# Mutating a nanobody against a Corynebacterium polyketide cyclase family protein

The target is a Corynebacterium protein of the polyketide cyclase/dehydrase and lipid transport family, possibly a single domain of it. Its site combines helices, strands and loops, with both acidic and nonpolar side chains.

Target sequence: METSDSRHISVLSSADVQTIYDLARDLPQLPTWASGLAAGNLRLIDENRVELDSPMGQVLTTFTPRNDLGILDHIVVLPDGQEVLNPFRVVPHFLGSELIFTVRQGGDSEENFAADCQAVQADLERLVALAEGQG

Starting nanobody: EVQLQASGGGLVQAGGSLRLSCAASRSILKNNPTGWYRQAPGKQRELVASITSDGTTKYPDSVKGRFAISRDNAENTVYLQMNSLKPEDTAVYYCNTANNRGRGFWGQGTQVTVSS

In silico complex, binder last:
């Protein structure tokens, strides 16, 4: 059995935790920073759940309920029933806040894993840029 | 950052054919589900072809028999062959692939214009 790796992607922001959290947790706004989503392909199911049309079929994402702990963990359910946990946290930092997103390789190829990590890095940078630009 | 590149669009007369290509800077199209979508002005983006990891293809009735999706793993490229084109096929065409964690990757769109 091949063991999988994890990579913890982190980005610093001058915005405070609450600013980042509120922006990231505004699920209808996910397409503005999360590059894997197009506005026409995402449907809000309820306050915690979104559904994405994809070439593999419908993908359901469920977020941890809103909280004051900076927890943005979410579970992605694939059409075949497989579940993928994406740990995602925003925590205080002396410069403002720090975003931490964990990508787990699972059984994925090195190329797919690397591409996912690069996409997460870019997404977090866009989220931070949006948060820091809020006037 | 991984980018998909959709190309091959252009102006074509009704009844004509075009072949669109979707390429990636990494081998992320190899054996991954991939789809072609189109969006006309003022309309929602719609799926027009998909190919699964095991090679099964699907098409909506509006293009079935006219469009064919294929994947070339050696070239890390996915194609959309469009035959018997109609003016209502006019749209921007996009490719999208998904990995086994459910993350999607989109390409820039390519314009297809079918004149009568």
């Amino acid at each position: 059995m091949e063991t999988s790796d994890s990579r913890h992607i982190s980005v610093l922001s001058s915005a405070d935790v609450q600013t980042i959290y509120d922006l990231a947790r505004d699920l209808p706004q996910l397409p503005t920073w999360a590059s894997g989503l197009a506005a026409g392909n995402l449907r809000l199911i309820d306050e915690n759940r979104v559904e994405l049309d994809s070439p593999m079929g419908q993908v359901l994402t469920t977020f941890t309920p809103r909280n004051d702990l900076g927890i943005l963990d979410h579970i992605v359910v694939l059409p075949d029933g497989q579940e993928v946990l994406n740990p995602f946290r925003v925590v205080p930092h002396f410069l403002g806040s720090e975003l931490i997103f964990t990508v787990r390789q699972g059984g994925d190829s090195e190329e797919n894993f690397a591409a996912d990590c690069q996409a997460v890095q870019a997404d977090l940078e866009r989220l931070v840029a949006l948060a820091e630009g809020q006037g | 950052e991984v980018q998909l590149q959709a190309s091959g669009g252009g102006l074509v007369q009704a009844g004509g054919s075009l072949r669109l290509s979707c390429a990636a800077s990494r081998s992320i199209l190899k054996n991954n589900p991939t789809g072609w979508y189109r969006q006309a002005p003022g309309k929602q983006r719609e799926l027009v072809a998909s190919i699964t990891s095991d090679g099964t293809t699907k098409y909506p009735d509006s293009v079935k028999g006219r469009f064919a999706i294929s994947r070339d793993n050696a070239e890390n490229t996915v194609y959309l062959q469009m035959n018997s084109l109609k003016p209502e096929d006019t749209a921007v065409y996009y490719c999208n692939t998904a990995n086994n964690r459910g993350r999607g990757f989109w390409g820039q769109g390519t314009q297809v214009t079918v004149s009568s």

Numbering is sequential along each chain, with no antibody scheme. All structures and binding effects here were computed, not measured in a laboratory. Each round mutated the reference, the best nanobody so far, and was compared with it.

## Round 1: P33->R, T34->S and G35->V

In the binder's CDR1, P33 rested against target P55 and M56, while T34 and G35 grazed P55. The triple mutant was predicted to bind far worse. It had no reliable pose, so the cause could not be assigned to any one mutation.

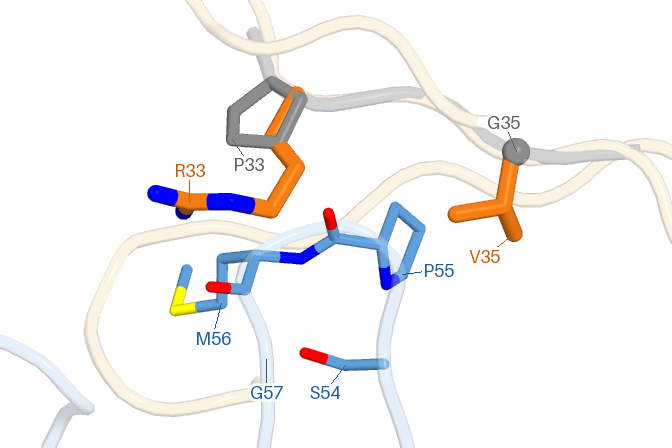
P33->R and G35->V laid onto the reference pose near target P55 and M56, with old side chains gray, new ones orange and target residues blue. Only one of the repeated predictions is pictured each time, with dashes for its possible hydrogen bonds; the description keeps to bonds found in a majority of the models.

## Round 2: N99->H, R101->K and R103->K

In CDR3, N99 lightly touched target M56, D108 and D116. Binder R101 contacted target V84 and formed salt bridges with D108 and D116, while R103 bridged to D116. The modelled interface deteriorated sharply, leaving no dependable pose. Both lysines retained a positive charge, so charge alone apparently did not suffice.

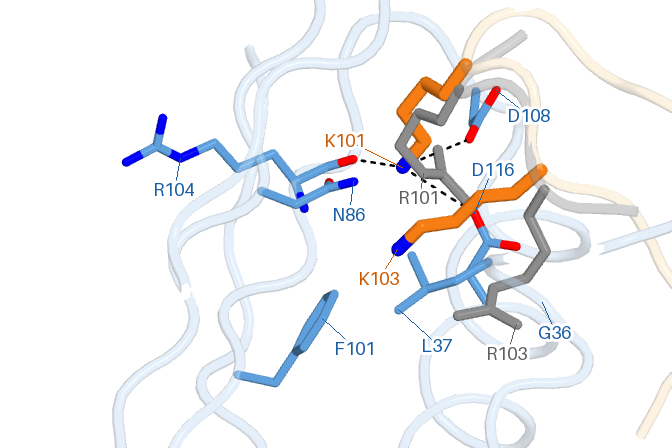
R101->K and R103->K near target N86, D108 and D116.

## Round 3: G102->W

Binder G102, in CDR3, skimmed target L52, M56 and L78. With tryptophan, predicted binding was far worse and the nanobody could not be placed reliably. The loop may need glycine's small size or its backbone freedom.

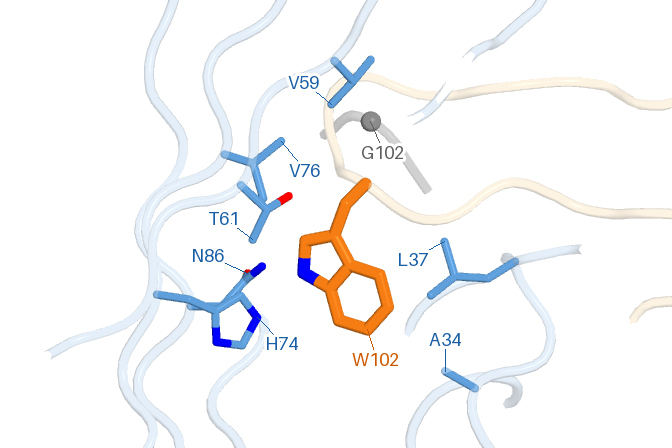
G102->W laid onto the reference pose near target L37, V59 and V76.

## Round 4: T34->W

Binder T34 made only marginal contact with target P55. The modelled interface deteriorated. Tryptophan reached P55 no better, while binder V2 and F105 lost their packing against target A115, and R26 its hydrogen bond to Q118. The bulky ring may have shifted the nanobody.

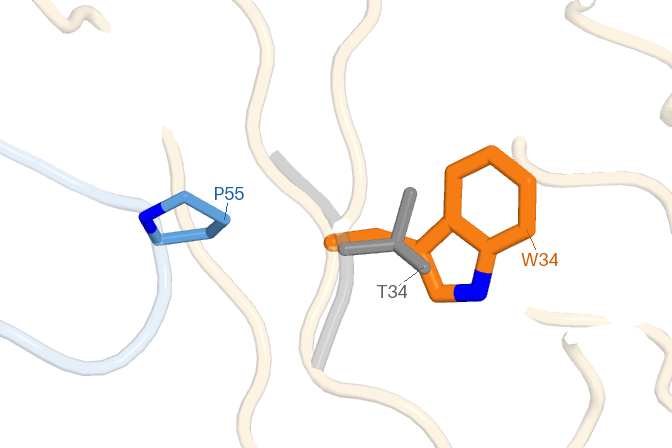
T34->W beside target P55.

## Round 5: G104->I

Binder G104, in CDR3, brushed target S35 and G36. Predicted binding was essentially unchanged, and the mutation was not kept. Isoleucine nestled against target G36, L52 and S54, but binder R101 lost its salt bridge to D108, among other shifts. Gains and losses probably cancelled.

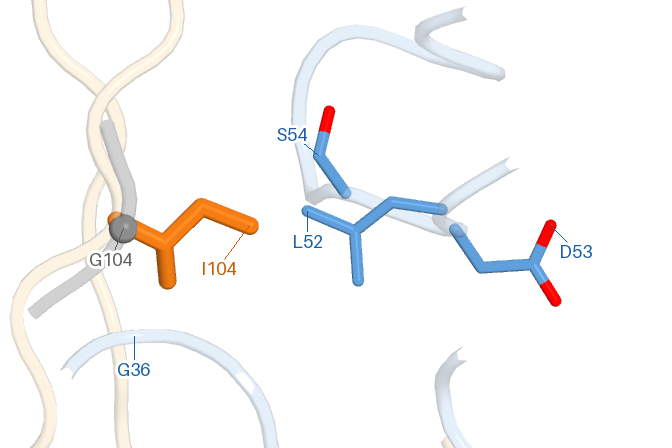
G104->I near target G36, L52 and S54.

## Round 6: G35->L

Binder G35 lay at the edge of target P55. The mutant was predicted to bind far worse and had no trustworthy pose. Together with round 1, this suggested little room for a side chain here.

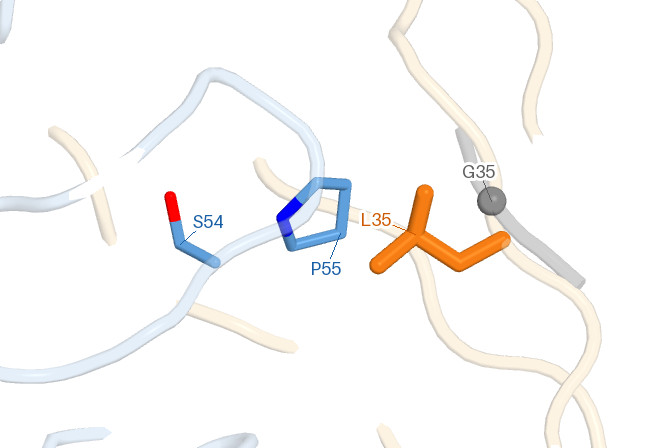
G35->L near target S54 and P55.

## Round 7: R101->K

Binder R101 lay against target V84 and paired with D108 and D116. The modelled interface improved, and this mutant became the reference.

Lysine kept the V84 contact and the salt bridges, adding a hydrogen bond to the backbone of target R104. Elsewhere, binder R26 exchanged its bond to target Q118 for one to the E111 backbone. Lysine's compact charged tip may suit this acidic spot better. The result also pointed to N99->H, R103->K or the combination as the trouble in round 2.

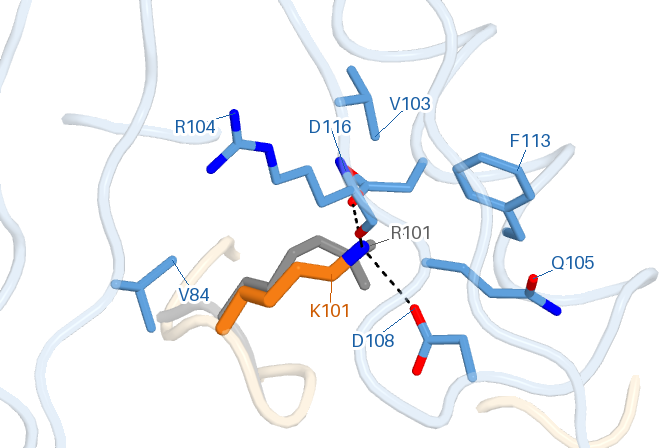
R101->K among target V84, R104, D108 and D116.

## Round 8: R103->A

Binder R103 now contacted target G36, D116 and V120, forming a salt bridge with D116. Alanine caused a large deterioration in the modelled interface, with no credible pose. Arginine's reach and charge together probably anchored CDR3.

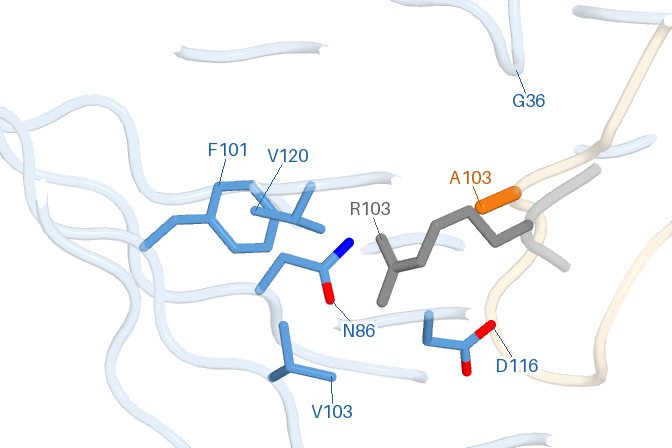
R103->A near target G36, D116 and V120.

## Round 9: G104->N

Binder G104 shared a backbone hydrogen bond with target G36. The modelled interface held about level, so glycine stayed. Asparagine preserved that bond and added its own to the G36 backbone, but binder N99 lost its bond to target D116. As with isoleucine, new local contacts seemed to be offset elsewhere.

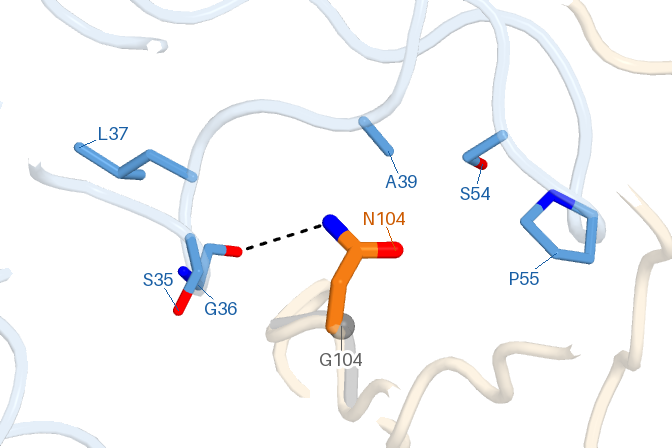
G104->N near target S35 and G36.

## Round 10: I28->Q, A98->V and R103->T

Binder I28, in CDR1, grazed target N112. In CDR3, A98 rested on target P55 and R103 bridged to D116. This combination was predicted to bind worse. Q28 hydrogen-bonded to target N112 and V98 extended to M56, but T103 hardly reached D116. The missing salt bridge plausibly outweighed the gains.

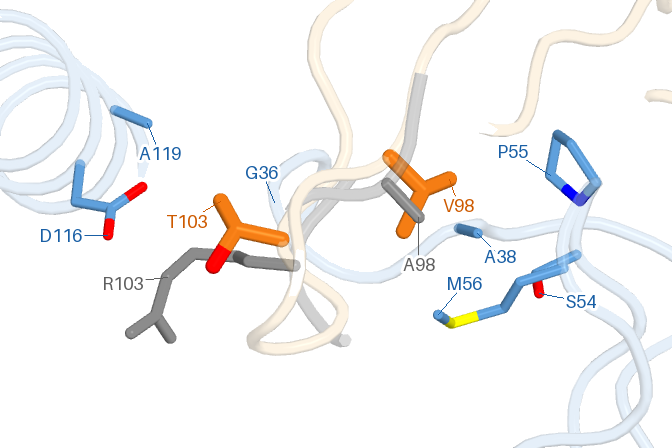
R103->T and A98->V near target P55, M56 and D116.

## Round 11: S27->N, A98->M and R103->Y

Binder S27, in CDR1, lightly touched target E111 and N112, while A98 met P55 and R103 paired with D116. The modelled interface deteriorated. N27 merely brushed target E111, M98 covered S54, P55 and M56, and Y103 contacted L37 and D116 and hydrogen-bonded to N86. A neutral ring probably could not replace the salt bridge, though the three effects were not separated.

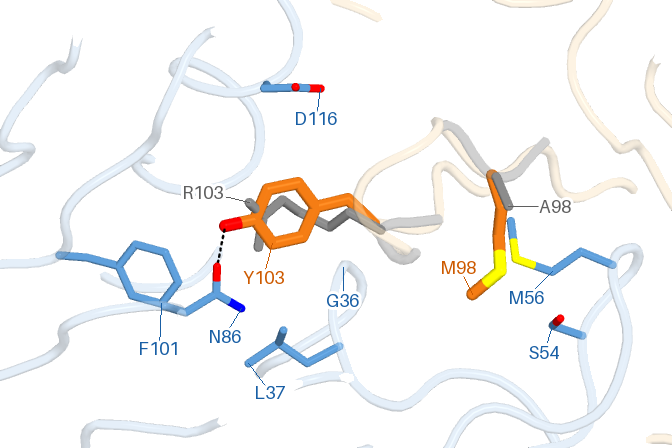
R103->Y and A98->M near target L37, M56, N86 and D116.

## Round 12: G35->S and R103->L

Binder G35 skirted target P55, and R103 lay against G36, D116 and V120. Predicted binding became far worse, with no reliable pose. Either mutation could have been responsible, since each position had already proved sensitive on its own.

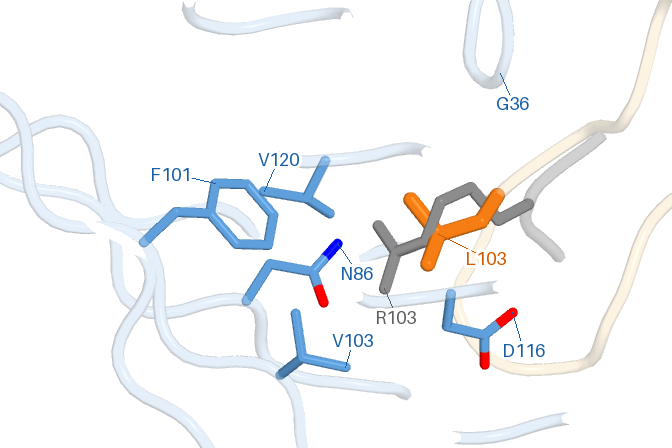
R103->L near target G36, D116 and V120.

## Round 13: R26->A and S50->R

Binder R26, in CDR1, lay against target E111 and hydrogen-bonded to its backbone. S50, in CDR2, only grazed target P55. The pair was predicted to bind better and was carried forward.

A26 still touched target E111 without the hydrogen bond, R50 leaned on P55, and binder A98 came against M56. Fuller coverage of this nonpolar loop may have helped, but neither mutation was tested alone.

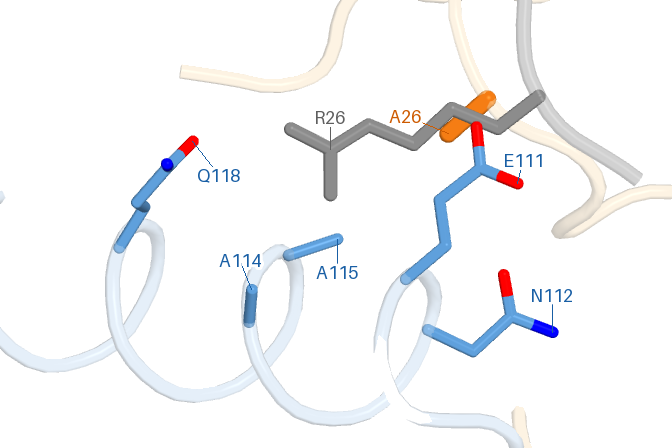
R26->A near target E111, N112 and A115.

## Round 14: G102->P

Binder G102 lightly contacted target M56 and L78. With proline the modelled interface deteriorated severely, and no dependable pose emerged. Rigid proline and bulky tryptophan had both fared badly, suggesting a tight turn that depends on glycine.

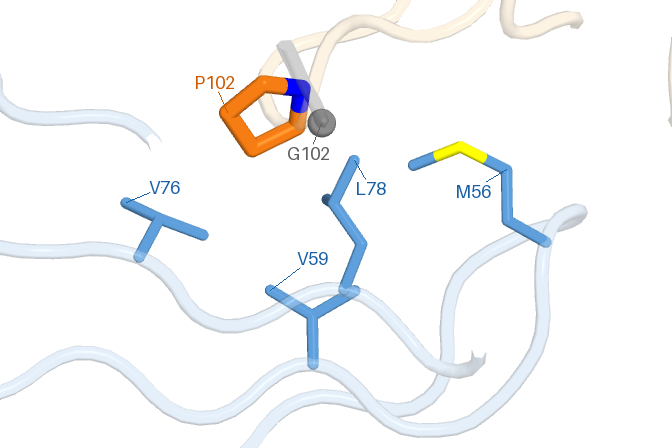
G102->P near target M56, V76 and L78.

## Round 15: P33->A, N96->V and A98->I

Binder P33 rested on target P55 and M56, while in CDR3, N96 met P55 and A98 met M56. The modelled interface improved, and all three mutations were kept.

A33 preserved proline's contacts, V96 touched target A39 and P55, and I98 covered P55 and M56. Binder Y37 also gained contacts with target G40, D53 and P55, although W106 lost its hold on G36. Branched nonpolar side chains likely suited this patch, but the credit belonged to the set. Larger residues at binder position 98 had also appeared in rounds 10 and 11, where R103 was lost.

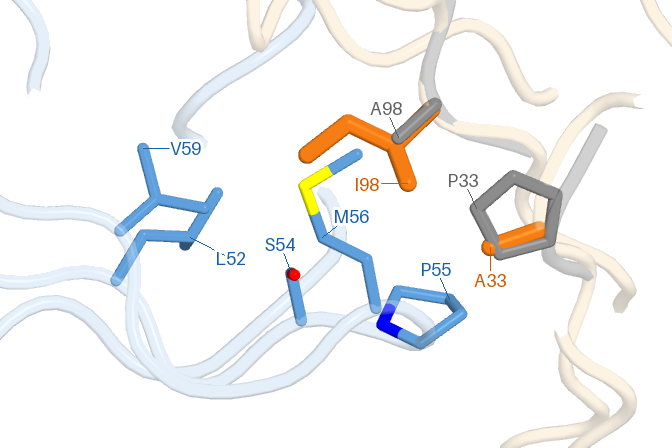
A98->I and P33->A near target S54, P55 and M56.

## The best design

The round 15 nanobody was the best overall, carrying R26->A, P33->A, S50->R, N96->V, A98->I and R101->K. It was predicted to bind far better than the starting design, with a confidently modelled interface.

Final nanobody: EVQLQASGGGLVQAGGSLRLSCAASASILKNNATGWYRQAPGKQRELVARITSDGTTKYPDSVKGRFAISRDNAENTVYLQMNSLKPEDTAVYYCVTINNKGRGFWGQGTQVTVSS

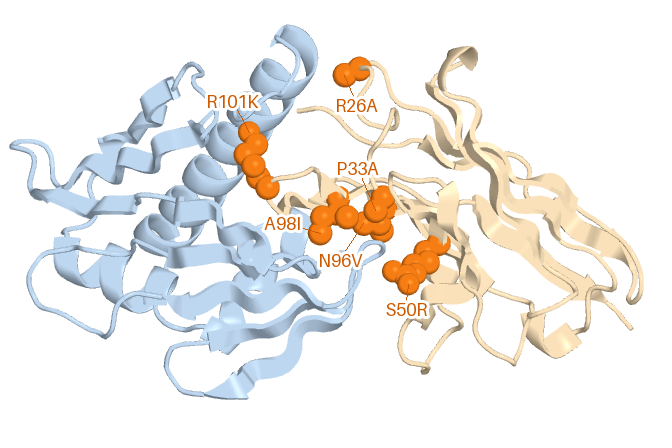
The whole final complex, with the target pale blue, the binder pale orange and side chains that differ from the start as orange spheres.

## What this target wants from a binder

The predictions favored positive CDR3 side chains at the target's acidic patch: lysine at binder position 101 for D108 and D116, and arginine at 103 for D116. Every design that replaced R103 was predicted to bind worse, although only alanine was tested alone.

They also favored nonpolar cover for target P55 and M56, supplied by binder A33, V96 and I98, with R50 contacting P55 and hydrogen-bonding to its backbone. Around this core, binder V2 and F105 met target A115, and framework residues Y37, R45, Y94 and W106 engaged the target stretch from S35 to N41.

The predictions argued against replacing binder G35 or G102, or putting tryptophan at position 34. Isoleucine and asparagine at binder position 104 added contacts without a predicted benefit, so a new contact is best judged alongside what the rest of the interface gives up.